Engineer: The surface this binder covers is a patch of loops and strands on an ASCH domain-containing protein from Euryarchaeota. The binder is a helical miniprotein of 72 residues.

The target sequence is: MKGLIVRQPYAKWIVEGKKSWEIRKMPTKIRGKIVIISEKKALGTVEIVDVLGPFTPEELSKHENKHLASYEFLKRYSNGKKLYAWVLANPQKFENPIDVEIPNGAQIWVNLRGFTL

The starting binder is: SMREEIKEEILRFDVQDVKGYLNEVMFAEDLDAEEMGKVLPIVLDIAKVDMGFSDEQLAQLTKRHKEFVENN

Backbone model:
């Protein structure tokens, strides 16, 4: 099972269904169900259904209701690079977060071997 | 070429973004350790020659590959 590392509070907002666009500096070819991980806890699942972009921070600011990131954050995060929206659907929040082991220095994707839903 | 395709994707990245790129390629392509061992030298060459990464930054990318092998 693939897990996606996301910082708080964005990880919480994803599994609650409030944030439907995850903003990244590169696109992904990965689709389907993934586990949302923050602070070494699995919070829930969501499906990647599409990737949109490239965008500038200015273009993305028109969709703040989808990504919940401020224009100032987007400018700083972008640092002059193109941004992409990973479109998320079917969020499912776990009743209790599940502790997971994350390799030191892990970024973006991790394997959750033995993790079953 | 593979080198030019990769260069086009990463040329303006910092070291953390290049680590993320290696992670994305590995998962999107389902690459094993041997296959990642073919990708990493290309990325290191671009980072050194075209992006001017320091020896310390290049070492961070090499460490990422070792962590990948050990954890996958």
């Amino acid at each position: 099972m693939k897990g996606l590392i996301v910082r708080q509070p964005y990880a919480k907002w994803i599994v609650e269904g409030k944030k439907s666009w995850e903003i990244r500096k590169m696109p992904t070819k990965i689709r389907g169900k993934i586990v949302i991980i923050s602070e070494k806890k699995a919070l829930g699942t969501v499906e990647i259904v599409d990737v949109l972009g490239p965008f500038t921070p200015e273009e993305l600011s028109k969709h703040e209701n989808k990504h919940l990131a401020s224009y100032e954050f987007l400018k700083r995060y972008s640092n002059g690079k193109k941004l992409y929206a990973w479109v998320l659907a079917n969020p499912q929040k776990f009743e209790n977060p599940i502790d997971v082991e994350i390799p030191n220095g892990a970024q973006i994707w991790v394997n959750l071997r033995g993790f079953t839903l | 070429s593979m080198r030019e395709e990769i260069k086009e994707e990463i040329l303006r990245f910092d070291v953390q973004d290049v680590k993320g790129y290696l992670n994305e390629v590995m998962f999107a392509e389902d690459l094993d350790a041997e296959e990642m061992g073919k990708v990493l030298p290309i990325v290191l060459d671009i980072a050194k020659v075209d992006m001017g990464f320091s020896d310390e930054q290049l070492a961070q990318l090499t460490k990422r590959h070792k962590e990948f092998v050990e954890n996958n």

How do they meet?

Analyst: Binder helix 2 lies between the target loop running from Lys25 to Ile30 and the target segment from Gln107 to Asn111. The end of binder helix 4 reaches target Pro103. Every structure and effect here is computed rather than measured, with outcomes resting on how a structure prediction model scores the interface.

Engineer: What does p.Arg12Gly/p.Phe27Val do to the binder?

Analyst: It leaves the score about level, so the starting design remains the current lead. Binder position 12 only grazes target Lys81 either way. The smaller Val27 keeps target Lys2 and Trp109 but trades Val110 and Asn111 for Ile30, which may compensate.

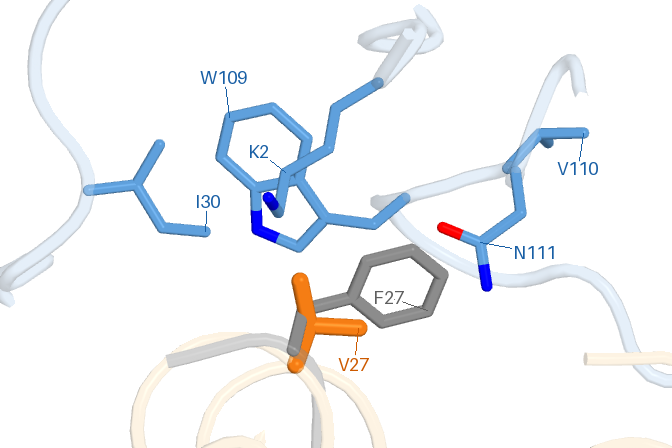
Binder p.Phe27Val is shown with the old side chain gray, the new one orange, and target Lys2, Ile30 and Trp109 to Asn111 blue. The close-ups each come from a single predicted structure, whose polar contacts are dashed; the description keeps to bonds found in a majority of the models.

Engineer: And p.Arg12Gln/p.Asn71Phe?

Analyst: That variant is computed to be favorable and becomes the current lead. In binder helix 4, Phe71 keeps the contact with target Pro103 and adds Glu101, while binder Gln12 stays at the margin. The broader packing may help, but the two substitutions cannot be separated here.

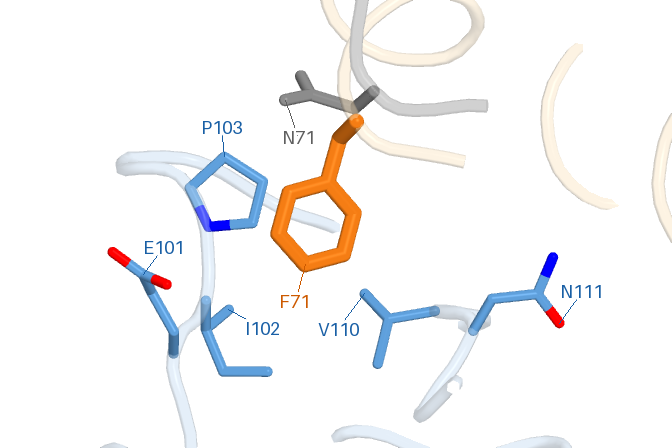
Binder p.Asn71Phe appears with target Glu101 to Pro103, Val110 and Asn111.

Engineer: How does p.Ala28Gln fare?

Analyst: It is neutral by the score and is not kept. Binder Ala28 rests against target Ile30. Glutamine preserves that contact, lies along target Lys29 and hydrogen bonds to its backbone, yet these additions bring no evident benefit.

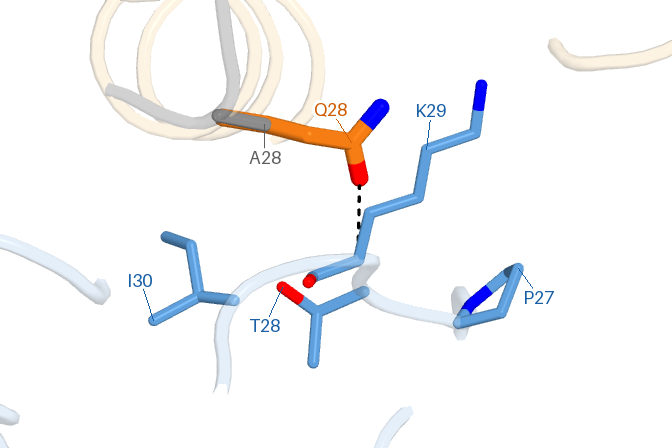
Binder p.Ala28Gln is drawn with target Pro27 to Ile30.

Engineer: What about p.Gly20Glu/p.Glu24Gln?

Analyst: This pair is predicted to diminish binding and is dropped. Binder Glu20 puts a charged side chain against target Gln107 and Ile108, which glycine only brushes, and binder Asn23 loses its bond to the target Gln107 backbone. Binder Gln24 still bonds to target Trp109 but swaps a bond to Thr28 for one to the Pro27 backbone. Either substitution could be responsible.

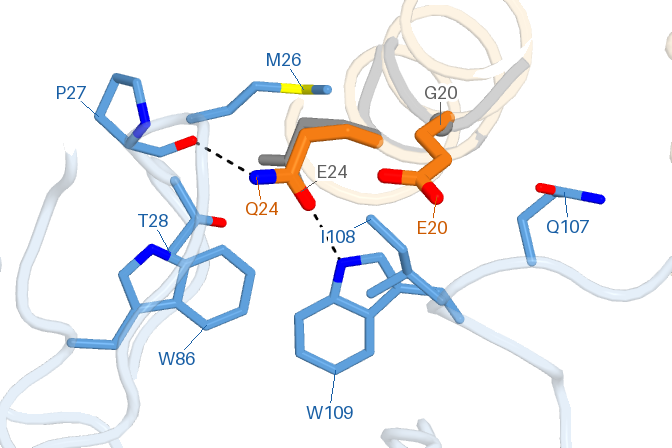
Binder p.Gly20Glu/p.Glu24Gln appears among target Met26 to Thr28, Trp86 and Gln107 to Trp109.

Engineer: And p.Glu24Gln/p.Ala28Gln?

Analyst: It is superior by the score, and both substitutions carry forward. Binder Gln24 keeps the bonds to target Thr28 and Trp109, adds one to the Pro27 backbone and touches Met26. Binder Gln28 again reaches the target Lys29 backbone. Since p.Ala28Gln alone is neutral, Gln24 probably contributes, perhaps because an amide can donate a hydrogen bond to a backbone carbonyl and a carboxylate cannot. That also casts suspicion on Glu20 in the previous variant.

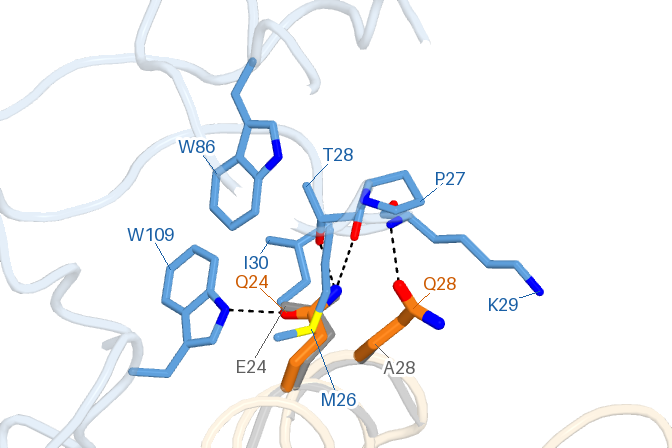
Binder p.Glu24Gln/p.Ala28Gln is shown with target Met26 to Ile30, Trp86 and Trp109.

Engineer: What comes of p.Phe68Leu?

Analyst: Predicted binding is essentially unchanged, so the current lead stands. Binder Phe68 only skims target Trp109, and leucine finds no lasting contact, so there seems little to lose.

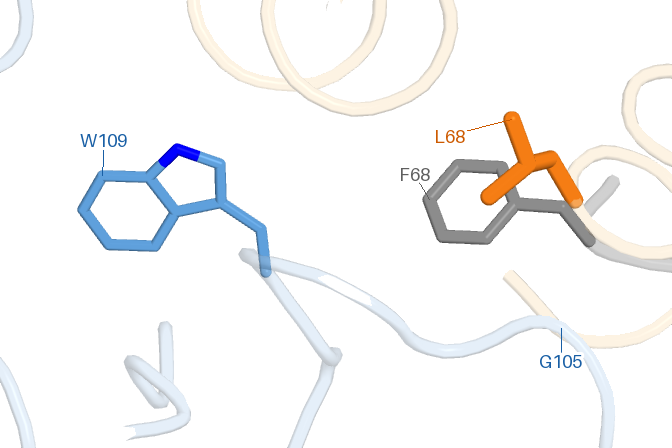
Binder p.Phe68Leu is drawn with target Gly105 and Trp109.

Engineer: And p.Phe68Leu/p.Phe71Asn?

Analyst: The combination is expected to enhance affinity and becomes the current lead. Back at its starting identity, binder Asn71 stays against target Pro103 and bonds to the Asn104 backbone, giving up a bond to Arg113. Binder Leu68 brushes target Gly105, while binder Gly20 and Asn23 gain bonds to target Gln107 and Ile108. As Leu68 alone is neutral, the gain probably involves Asn71, so phenylalanine is not simply the preferred residue there.

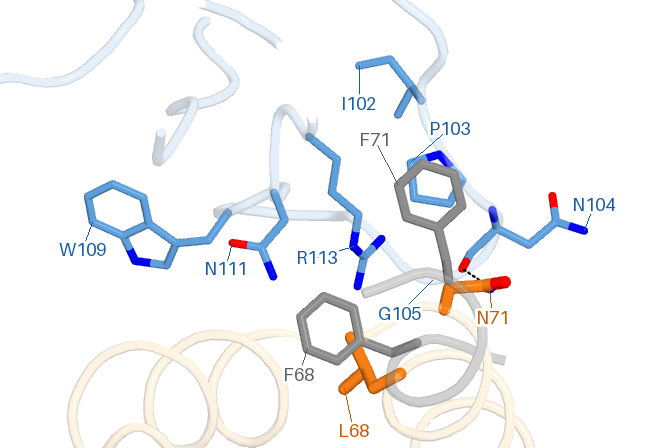
Binder p.Phe68Leu/p.Phe71Asn appears with target Ile102 to Gly105, Trp109, Asn111 and Arg113.

Engineer: What does p.Glu67His/p.Leu68Tyr do?

Analyst: It is computed to be strongly unfavorable and is discarded. Binder Glu67 lies against target Asn104 and Gly105, whereas neither new residue holds a contact. Helix 4 may lose some of its grip on that loop, through either substitution or both.

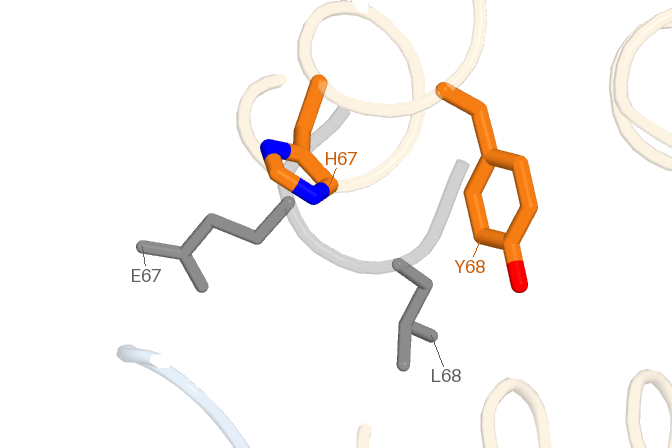
Binder p.Glu67His/p.Leu68Tyr is shown with the old binder laid onto the new pose and no target residue near enough to draw.

Engineer: How about p.Asp17Ile/p.Gly20Gln?

Analyst: It is far inferior by the score, and the current lead stays. Binder Asp17 forms salt bridges with target Lys25 and Lys81, and the binder's Gly20 backbone bonds to target Gln107. The variant cannot be placed reliably, so lost charge pairing and crowding at position 20 are only plausible causes.

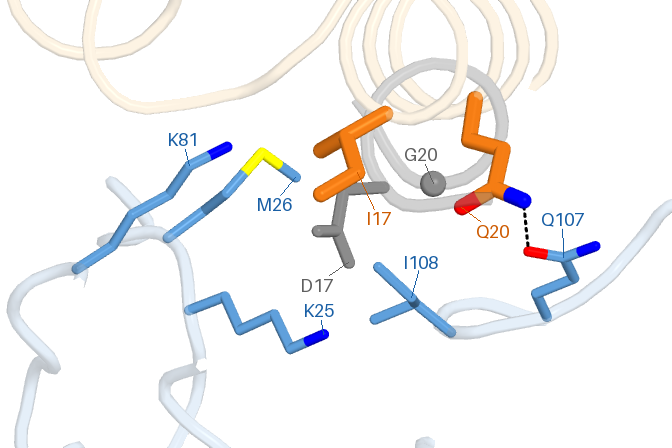
Binder p.Asp17Ile/p.Gly20Gln is drawn with target Lys25, Met26, Lys81, Gln107 and Ile108.

Engineer: And p.Gln28Arg/p.Glu67Asp?

Analyst: This is expected to reduce affinity sharply and is set aside. Its pose is uncertain. Arginine would bring positive charge to where binder Gln28 meets target Lys29, and the shorter Asp67 might not reach target Asn104 and Gly105.

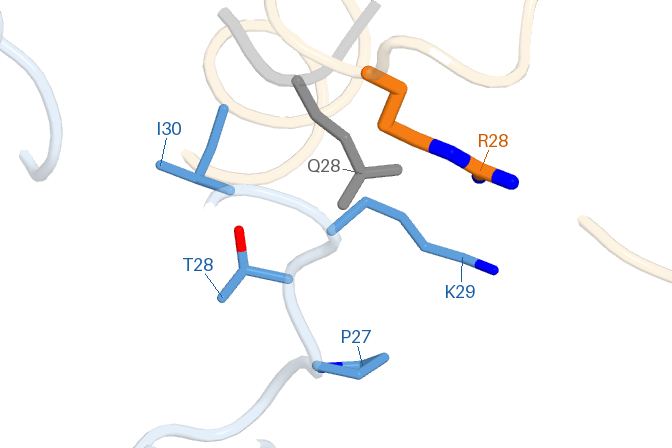
Binder p.Gln28Arg appears with target Pro27 to Ile30.

Engineer: What happens with p.Glu29Val?

Analyst: It is predicted to diminish binding greatly, so binder Glu29 stays. That glutamate pairs with target Lys29, which valine cannot do, and no dependable pose emerges. As a single substitution, it suggests that this salt bridge matters, though valine is also a poor helix former.

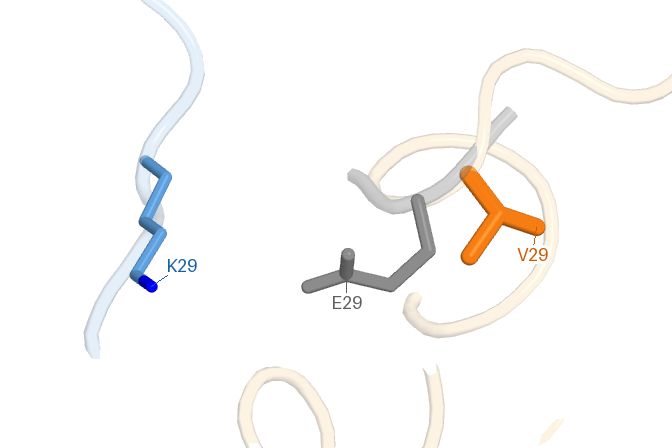
Binder p.Glu29Val is shown with target Lys29.

Engineer: And p.Asp17Gln/p.Glu29Trp?

Analyst: The pair is computed to be highly unfavorable and is not kept. It removes the binder acids that pair with target Lys25, Lys81 and Lys29. Lost attraction is a reasonable inference, though the new contacts are too uncertain to describe.

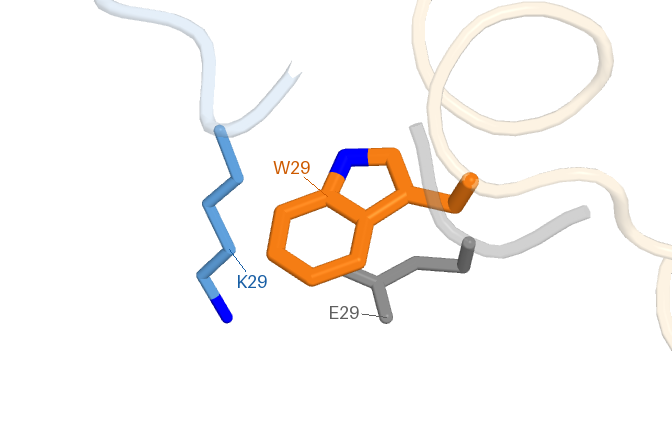
Binder p.Glu29Trp is laid onto the earlier design's pose beside target Lys29.

Engineer: How does p.Asp17Glu/p.Gly20Val compare?

Analyst: It is markedly inferior by the score, leaving the current lead in place. Binder Glu17 retains both salt bridges. Binder Val20 presses on target Met26, Gln107 and Ile108, and the bonds from binder positions 16, 20 and 23 to target Gln107 disappear. Bulk at position 20 may prevent a close approach, which would fit the glutamate and glutamine variants too, although none changes that position alone.

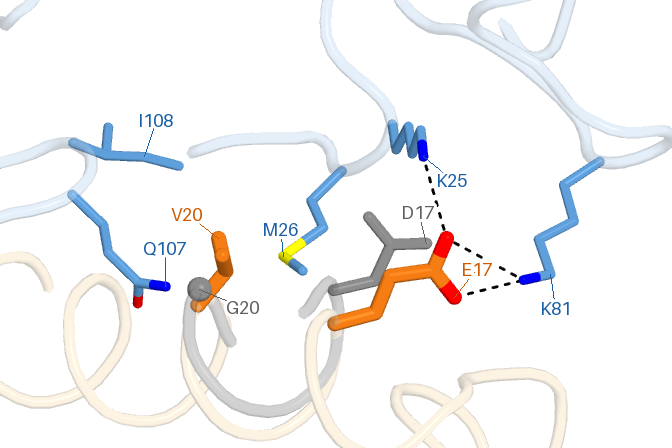
Binder p.Asp17Glu/p.Gly20Val appears among target Lys25, Met26, Lys81, Gln107 and Ile108.

Engineer: What about p.Asn23Leu?

Analyst: It is expected to reduce affinity substantially and is dropped. Binder Asn23 hydrogen bonds to the target backbone at Gln107, Ile108 and Trp109. Leucine is similar in size but has no polar group, which may be why the model finds no convincing placement.

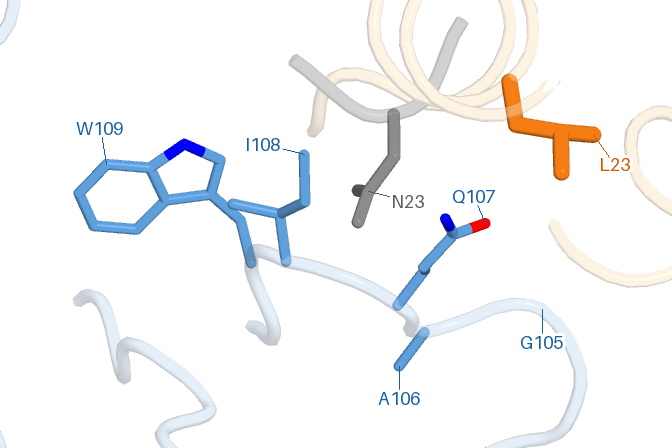
Binder p.Asn23Leu is laid onto the earlier design's pose beside target Gly105 to Trp109.

Engineer: And p.Tyr21Phe/p.Phe27Ile?

Analyst: That variant is computed to be very unfavorable and goes no further. Binder Tyr21 rests on target Met26, and binder Phe27 spans target Lys2 and Trp109 to Asn111. The variant loses a hydroxyl and a ring and has no trustworthy pose. Since Val27 is tolerated in an earlier background, the contacts do not settle the cause.

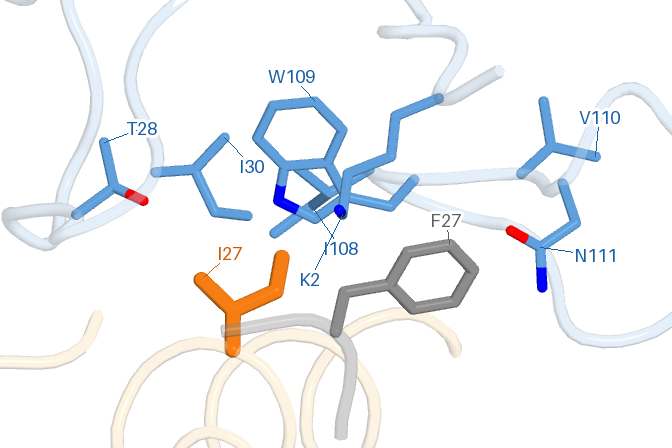
Binder p.Phe27Ile is laid onto the earlier design's pose with target Lys2, Thr28, Ile30 and Ile108 to Asn111.

Engineer: What does p.Asp17Tyr give?

Analyst: It is predicted to diminish binding severely, so binder Asp17 remains. Tyrosine cannot form the salt bridges to target Lys25 and Lys81, and the binder's placement becomes doubtful. This isolates position 17 as sensitive, probably to lost charge, added bulk or both.

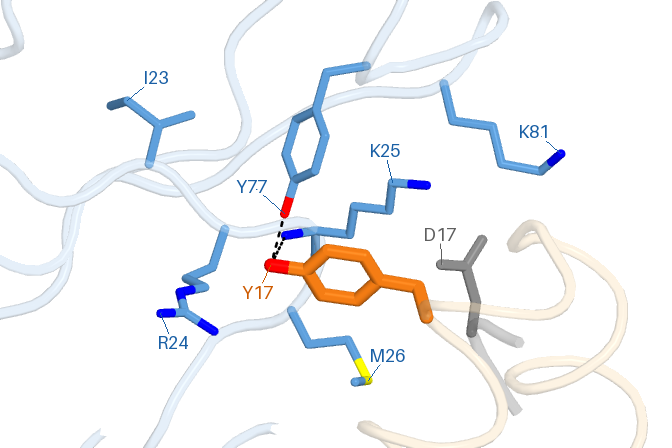
Binder p.Asp17Tyr is drawn with target Ile23 to Met26, Tyr77 and Lys81.

Engineer: And p.Gln24His?

Analyst: It is predicted to boost binding and becomes the current lead. Binder His24 keeps the bonds to target Trp109 and the Pro27 backbone, along with the Met26 contact. It now also lies against target Thr28, Trp86 and Trp109, while binder Gln28 takes over bonding to Thr28. The imidazole ring seems to suit this site by combining hydrogen bonding with a flat surface for the tryptophans.

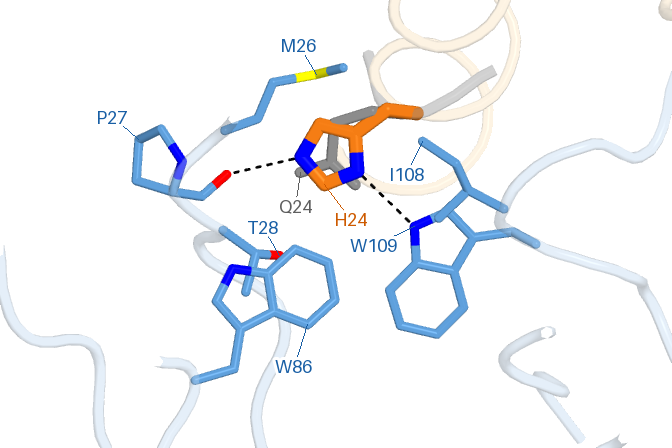
Binder p.Gln24His appears with target Met26 to Thr28, Trp86, Ile108 and Trp109.

Engineer: How does p.Asn23Met fare?

Analyst: It is far inferior by the score and is not adopted. Binder Met23 touches target Ala106, Ile108 and Trp109 but makes none of asparagine's bonds to the backbone. Taken with leucine, this suggests that nonpolar packing cannot replace them.

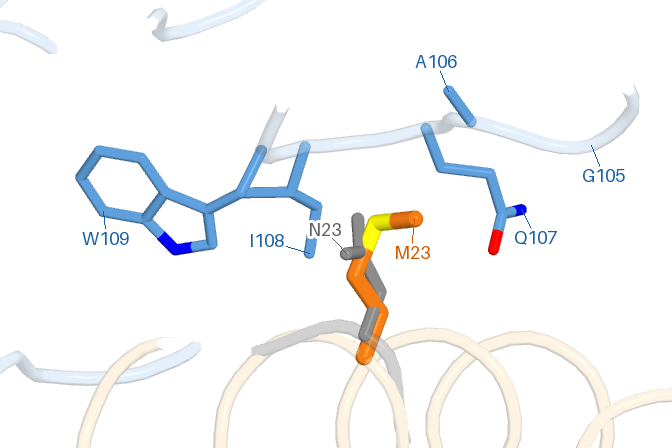
Binder p.Asn23Met is shown with target Gly105 to Trp109.

Engineer: And p.Phe27Asp/p.Glu29Asp?

Analyst: The pair is expected to reduce affinity greatly and is discarded. With no reliable pose, the reasons are tentative. Binder Asp27 would put a small charged group where a ring covers target Trp109 and Val110, and binder Asp29 may be too short to pair well with target Lys29.

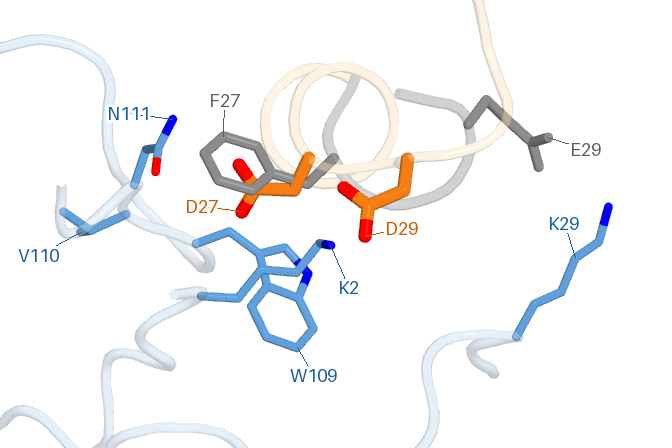
Binder p.Phe27Asp/p.Glu29Asp is laid onto the earlier design's pose with target Lys2, Lys29 and Trp109 to Asn111.

Engineer: Which design is best overall?

Analyst: It is the current lead, which differs from the start by p.Arg12Gln/p.Glu24His/p.Ala28Gln/p.Phe68Leu. It is far superior to the start by the score, and its interface is predicted with confidence.

Its sequence is: SMREEIKEEILQFDVQDVKGYLNHVMFQEDLDAEEMGKVLPIVLDIAKVDMGFSDEQLAQLTKRHKELVENN

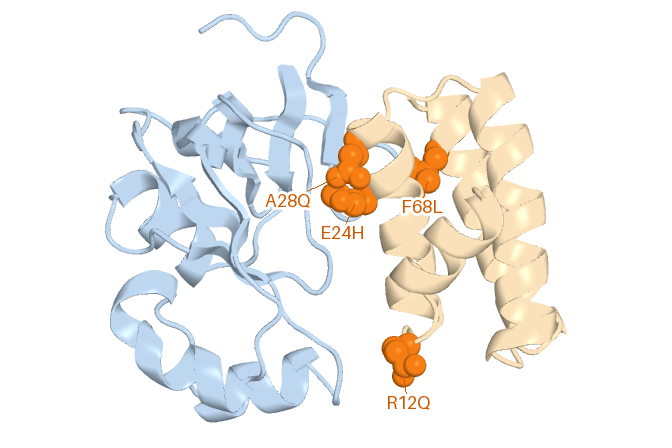
The whole complex shows the target in pale blue and the binder in pale orange, with side chains that differ from the start as orange spheres.

Engineer: So what does this target want from a binder?

Analyst: The predictions favor an interface carried mainly by binder helix 2, with Asp17 and Glu29 supplying acids for the target's lysines. Between them, they favor binder Gly20 for a close approach, Asn23 for bonds to the target backbone, and His24 for both bonding and packing near the target's tryptophans. Binder Phe13 and Tyr21 cover target Met26, position 27 appears to suit a nonpolar residue such as phenylalanine, and Gln28 fits without a clear benefit of its own. On binder helix 4, Glu67, Leu68 and Asn71 together are favored along target Pro103 to Gly105.

The predictions argue against removing the acids at binder positions 17 and 29 or making position 23 hydrophobic. Less directly, because the evidence comes from paired substitutions, they also discourage bulk at 20, an acid at 27 and a positive charge at 28.